The target is subunit IIA of a PTS sorbitol transporter from an unclassified Lactobacillus: MEFKTKITRIGSDALKAEDQMIVLFGTAVTDEIAEVSLGQEFIDPSTQKKFTIEAGDSILIGSKKYLVNYVGRMTQENMRSIGHVNLIFNTTDNHLASAVYLDGEMDPADISLGTIITYAKS

The starting design is a 77-residue minibinder: MKKKLDPDELRDLLKSIFKDFLDDEDYEDVSKKLDDIVDSNKGDVEGLVSFVEEYAPYKFPQLVSFFEKIFQIFEKR

The site combines hydrophobic target residues (M21, V23, F25, I33, V36, L96) with charged ones (D19, E32, R73) and accessible loop backbone. All structures and binding effects here are computed, and confirming them would take experiments. Each variant is compared with the baseline, the best design so far.

## Variant 1

Is binding preserved in the L13->I/D20->V/F21->R variant?

No, predicted binding is greatly reduced, and no reliable complex emerges. In the baseline, binder F21 rests against target V23, H84 and N86, where a charged arginine may be costly to bury. The other mutations could also contribute.

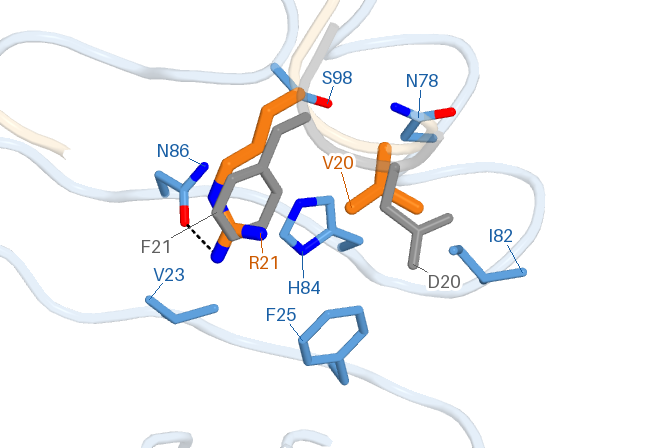
F21->R and D20->V near target V23, F25 and H84, with old side chains gray, new ones orange and target residues blue. Here and below, any dashes link polar atoms that lie close in one sampled model; a bond that most other predictions lack is treated as absent in the text.

## Variant 2

Should I expect D20->L/L22->I/Q62->D to boost binding?

No, expect little change, so the baseline stays. Binder L20 keeps the backbone hydrogen bond to target N78 and adds packing, while I22 remains peripheral. Binder D62 bonds to target Y101 but no longer to N94. Gains and losses may cancel.

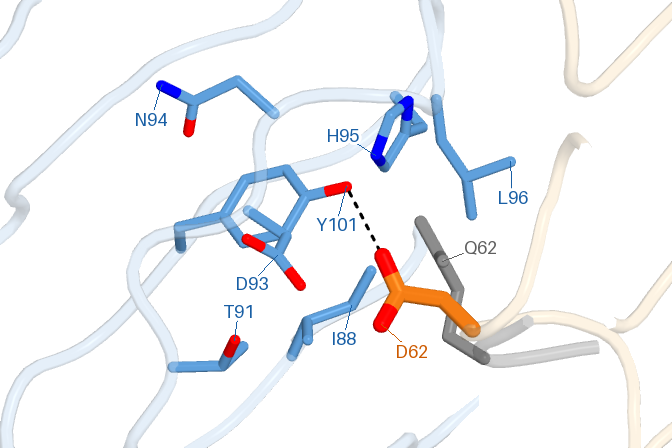
Q62->D near target I88, N94 and Y101.

## Variant 3

Briefly: K3->R/D20->H and binding?

The pair is predicted to impair it. Binder position 3 makes no lasting contact either way. Binder H20 still meets target F25, but the bond to target N78 disappears, as does binder F21's bond to target S98, suggesting a less well seated backbone.

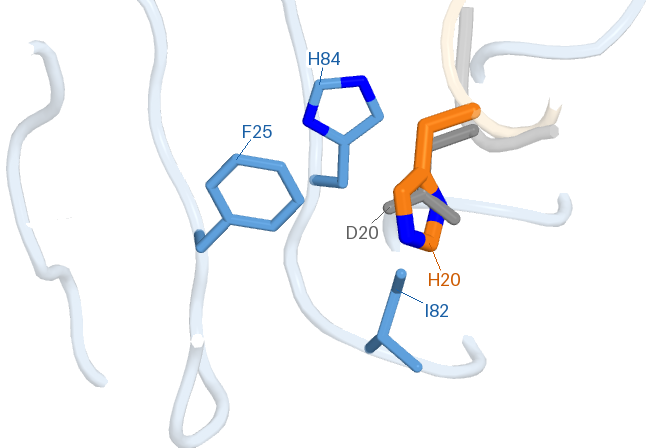
D20->H near target F25, I82 and H84.

## Variant 4

Can you tell me whether Q62->E/F74->Y damages the interface?

No, binding likely holds, though without a gain to carry forward. Binder E62 adds hydrogen bonds to target H95, and binder Y74 bonds to target E32. Repulsion between E62 and target D93, plus binder S65's lost bond to target D19, may offset these.

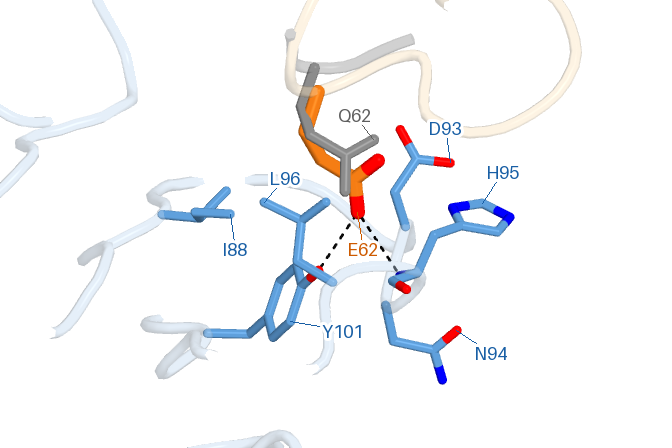
Q62->E near target D93, H95 and Y101.

## Variant 5

How does binding shift, if at all, with D20->F/Q62->E/I73->L?

It shifts downward in the prediction. Binder F20 packs more widely, but its backbone bond moves from target N78 to H84, which binder F21 stops touching. Binder E62 again approaches target D93, while binder L73 keeps isoleucine's partners. The new ring may unsettle neighboring F21.

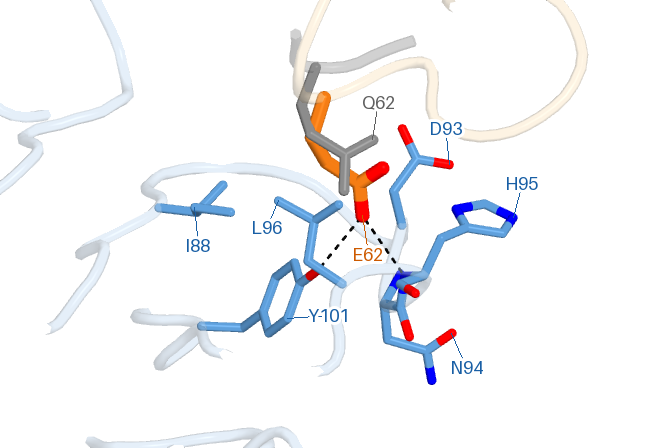
Q62->E beside target D93, N94 and H95.

## Variant 6

Is binding preserved with D20->H/Q62->E?

No, it is predicted to fall. Binder H20 trades target N78 for H84, and binder L63 loses target M21. The bonds from binder E62 to target H95 apparently cannot compensate. Variant 3 also carries H20 and declines, which casts suspicion on the histidine.

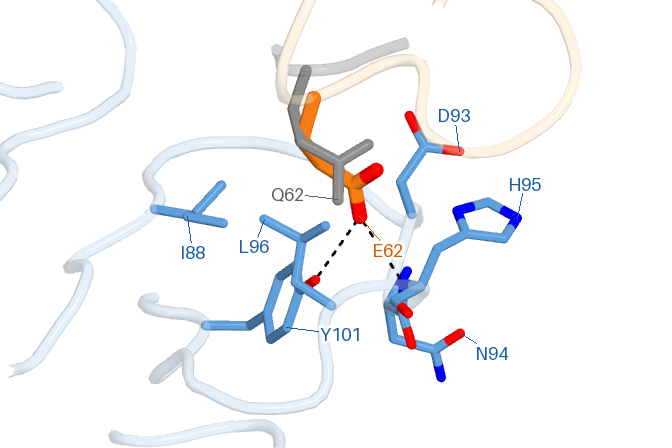
Q62->E with target H95, L96 and Y101.

## Variant 7

Should I expect D23->E/F66->L/I70->V to boost binding?

No, expect a steep decline, with no dependable binding mode. In the baseline, binder F66 and I70 together cover target V23 and V36, and binder D23 pairs with target R73. Shrinking both hydrophobic side chains may leave that patch underfilled, although no mutation is tested alone.

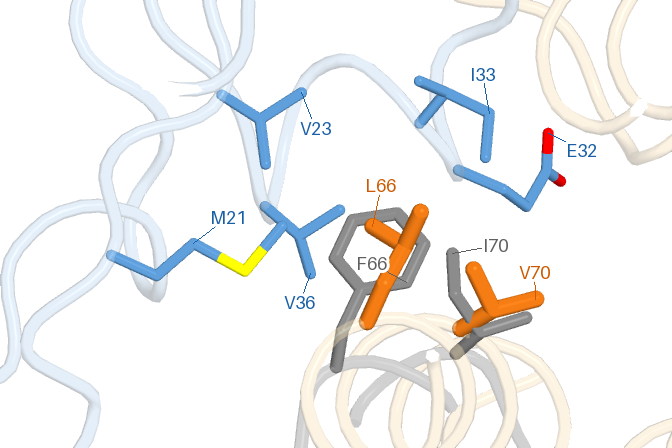
F66->L and I70->V near target V23, I33 and V36.

## Variant 8

In short, what does S16->E/F74->Y do to binding?

It impairs predicted binding. Binder E16 and Y74 settle against target I33 and E32 respectively, but binder R77 loses its salt bridge to E32. That loss, or placing a carboxylate against hydrophobic I33, may outweigh the added packing.

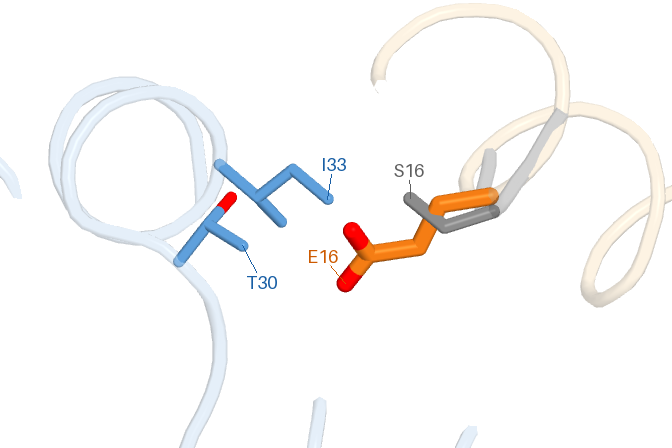
S16->E near target T30 and I33.

## Variant 9

Does L13->M/F21->L/L22->N damage the interface?

Yes, binding likely suffers badly, and the binder cannot be placed with confidence. Leucine is hydrophobic but lacks the broad ring that binder F21 lays against target V23, H84 and N86. Shape may therefore matter here, though the accompanying mutations cloud the inference.

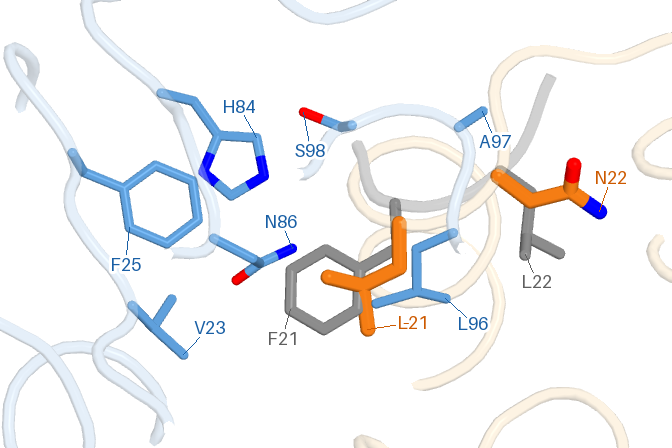
F21->L and L22->N, laid onto the baseline pose, near target V23, H84 and L96.

## Variant 10

Which way, if any, does binding shift with E9->R/S65->I/K69->M?

It is predicted to shift far downward, leaving no convincing complex. Replacing binder E9 removes a like charge near target E32. However, binder S65 and K69 give target D19 a hydrogen bond and a salt bridge, and their nonpolar replacements probably leave that acid unpartnered.

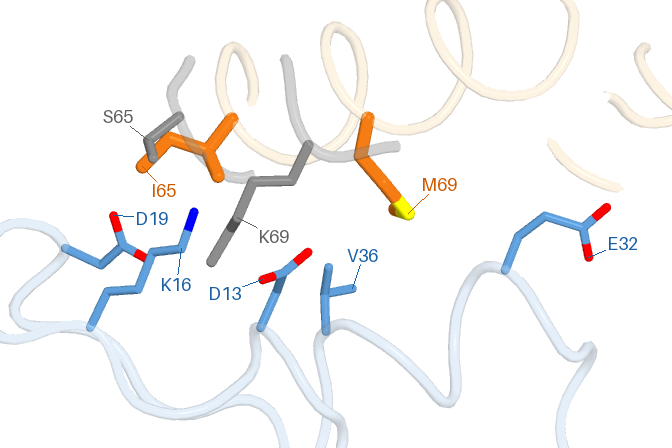
K69->M and S65->I near target D13, D19 and V36.

## Variant 11

Is binding preserved in the F60->Q/F74->Y/E75->V variant?

Preserved and greatly improved, by prediction, so this becomes the baseline. Where binder F60 leaned on target L96, Q60 packs against target I88 and Y101 and hydrogen-bonds to Y101 and the backbone of D93 and H95. An amide both donates and accepts hydrogen bonds, which suits such a loop.

Binder K59 also gains a bond to the target H95 backbone, while binder Q62 gives up its bonds to target N94 and Y101. With binder Y74 only grazing the target and V75 making no steady contact, Q60 is the likeliest cause, though it is not isolated.

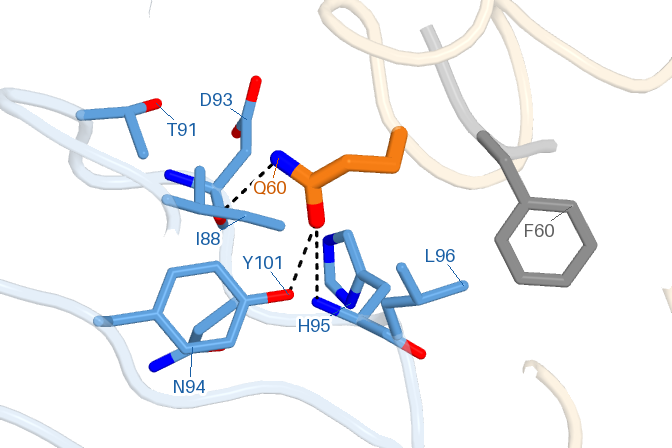
F60->Q near target I88, D93, H95 and Y101.

## Variant 12

Should I expect D6->T/L34->I to boost binding?

No, expect a large decline. Neither position steadily touches the target before or after, so their contacts do not explain it. An indirect effect is possible, since binder D20 loses target N78 and binder F21 loses target V23 and H84.

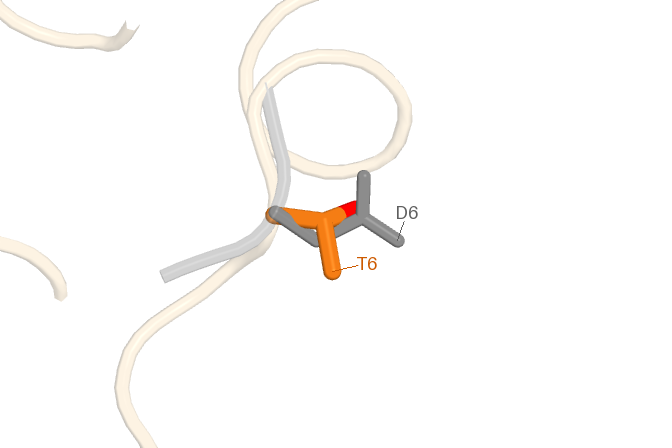
D6->T, with the old binder laid onto the new pose and no target residue near enough to draw.

## Variant 13

Briefly: F21->L/D23->E and binding?

The pair severely impairs computed binding. Binder L21 keeps target L96 and A97 but loses M21, V23, H84, N86 and the backbone bond to S98. Binder E23 forms a salt bridge with target R73, which seems a poor exchange for the ring's packing.

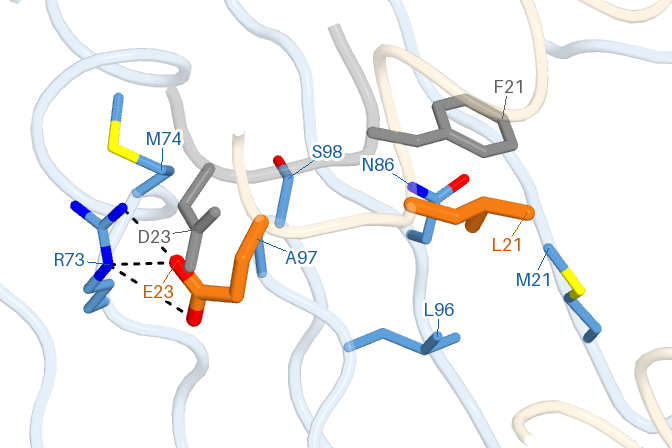
F21->L and D23->E near target R73, L96 and A97.

## Variant 14

Can you tell me whether F21->M/Q60->F/Q62->E damages the interface?

Yes, binding likely suffers. Binder M21 retains the backbone bonds to target A97 and S98 but loses V23, H84 and L96. Restoring binder F60 removes glutamine's hydrogen bonds, and binder E62 bonds to target H95 and Y101 while sitting near acidic D93. Any of these mutations could contribute.

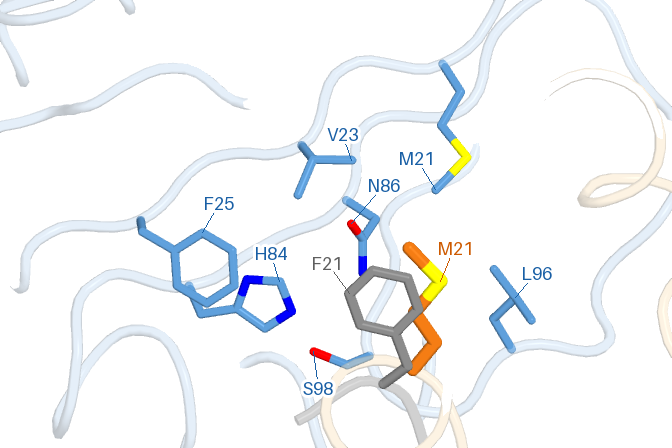
F21->M near target M21, V23 and N86.

## Variant 15

How does binding shift, if at all, with I17->L/F21->S?

Modelled binding shifts sharply downward, with no trustworthy bound arrangement. Baseline binder I17 touches target I33, and leucine might fit differently. The likelier problem is that small, polar serine cannot fill the space of binder F21.

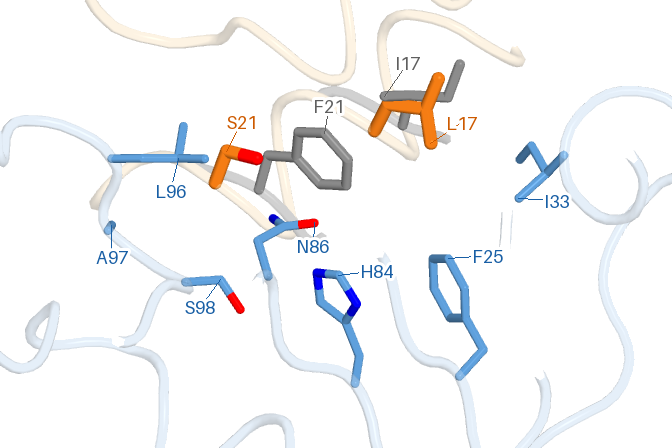
F21->S and I17->L, laid onto the baseline pose, near target F25, I33 and H84.

## Variant 16

Is binding preserved with F21->T/P61->Y?

No, it is predicted to be much reduced, and the binder's placement is uncertain. Threonine probably leaves the ring's space largely empty. Replacing binder P61, which touches target D93, may also disturb the start of its helix.

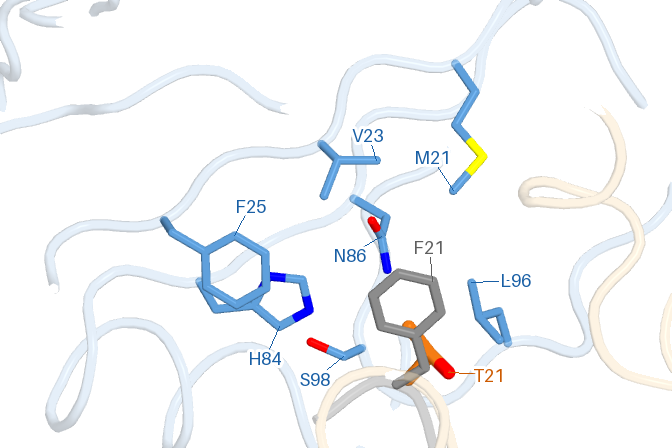
F21->T, laid onto the baseline pose, near target V23, H84 and N86.

## Variant 17

Should I expect S65->N/I73->V to boost binding?

Yes, a boost is predicted, and both mutations join the baseline. Binder N65 keeps the hydrogen bond to target D19, and binder V73 still lies against target E32 and E35, while binder K59 stops packing against target L96. These contacts do not explain the gain or show which mutation supplies it.

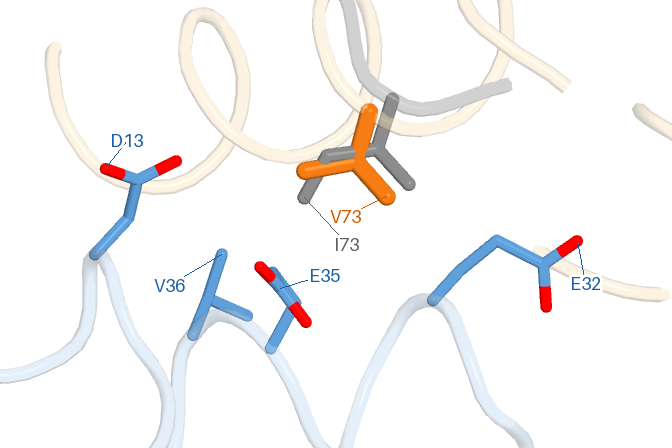
I73->V near target E32, E35 and V36.

## What the target wants

The best design is variant 17, carrying F60->Q/S65->N/I73->V/F74->Y/E75->V and predicted to bind far better than the start: MKKKLDPDELRDLLKSIFKDFLDDEDYEDVSKKLDDIVDSNKGDVEGLVSFVEEYAPYKQPQLVNFFEKIFQVYVKR

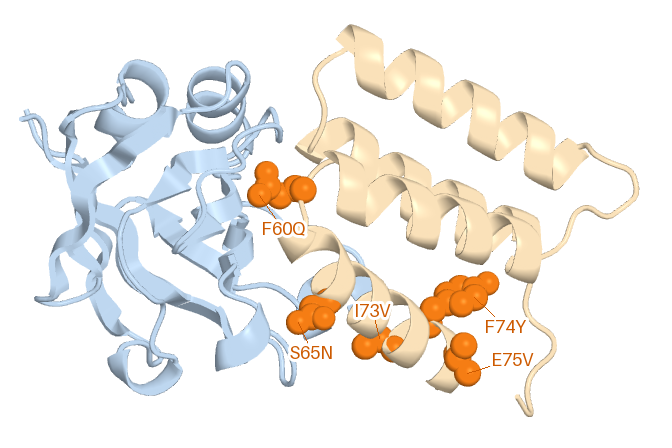
The final complex, with the target pale blue, the binder pale orange and side chains that differ from the start as orange spheres.

The predictions favor phenylalanine at binder position 21, packed against target M21, V23, H84, N86 and L96, with its backbone bonded to A97 and S98. Every variant replacing it fares worse, though each carries other mutations. Binder L13, I17, L63, F66 and I70 supply further hydrophobic packing, and valine suffices at 73.

Among polar contacts, they favor glutamine at binder position 60 for target Y101 and the nearby loop backbone, and a hydrogen-bonding residue at 65 with lysine at 69 for target D19. They also favor keeping binder R77 paired with target E32, and the backbone bond from binder position 20 to target N78.

They disfavor aromatic residues at binder position 20, shrinking 66 and 70 together, and removing target D19's polar partners. Added contacts do not guarantee better predicted binding, and mutations away from the interface can still be costly.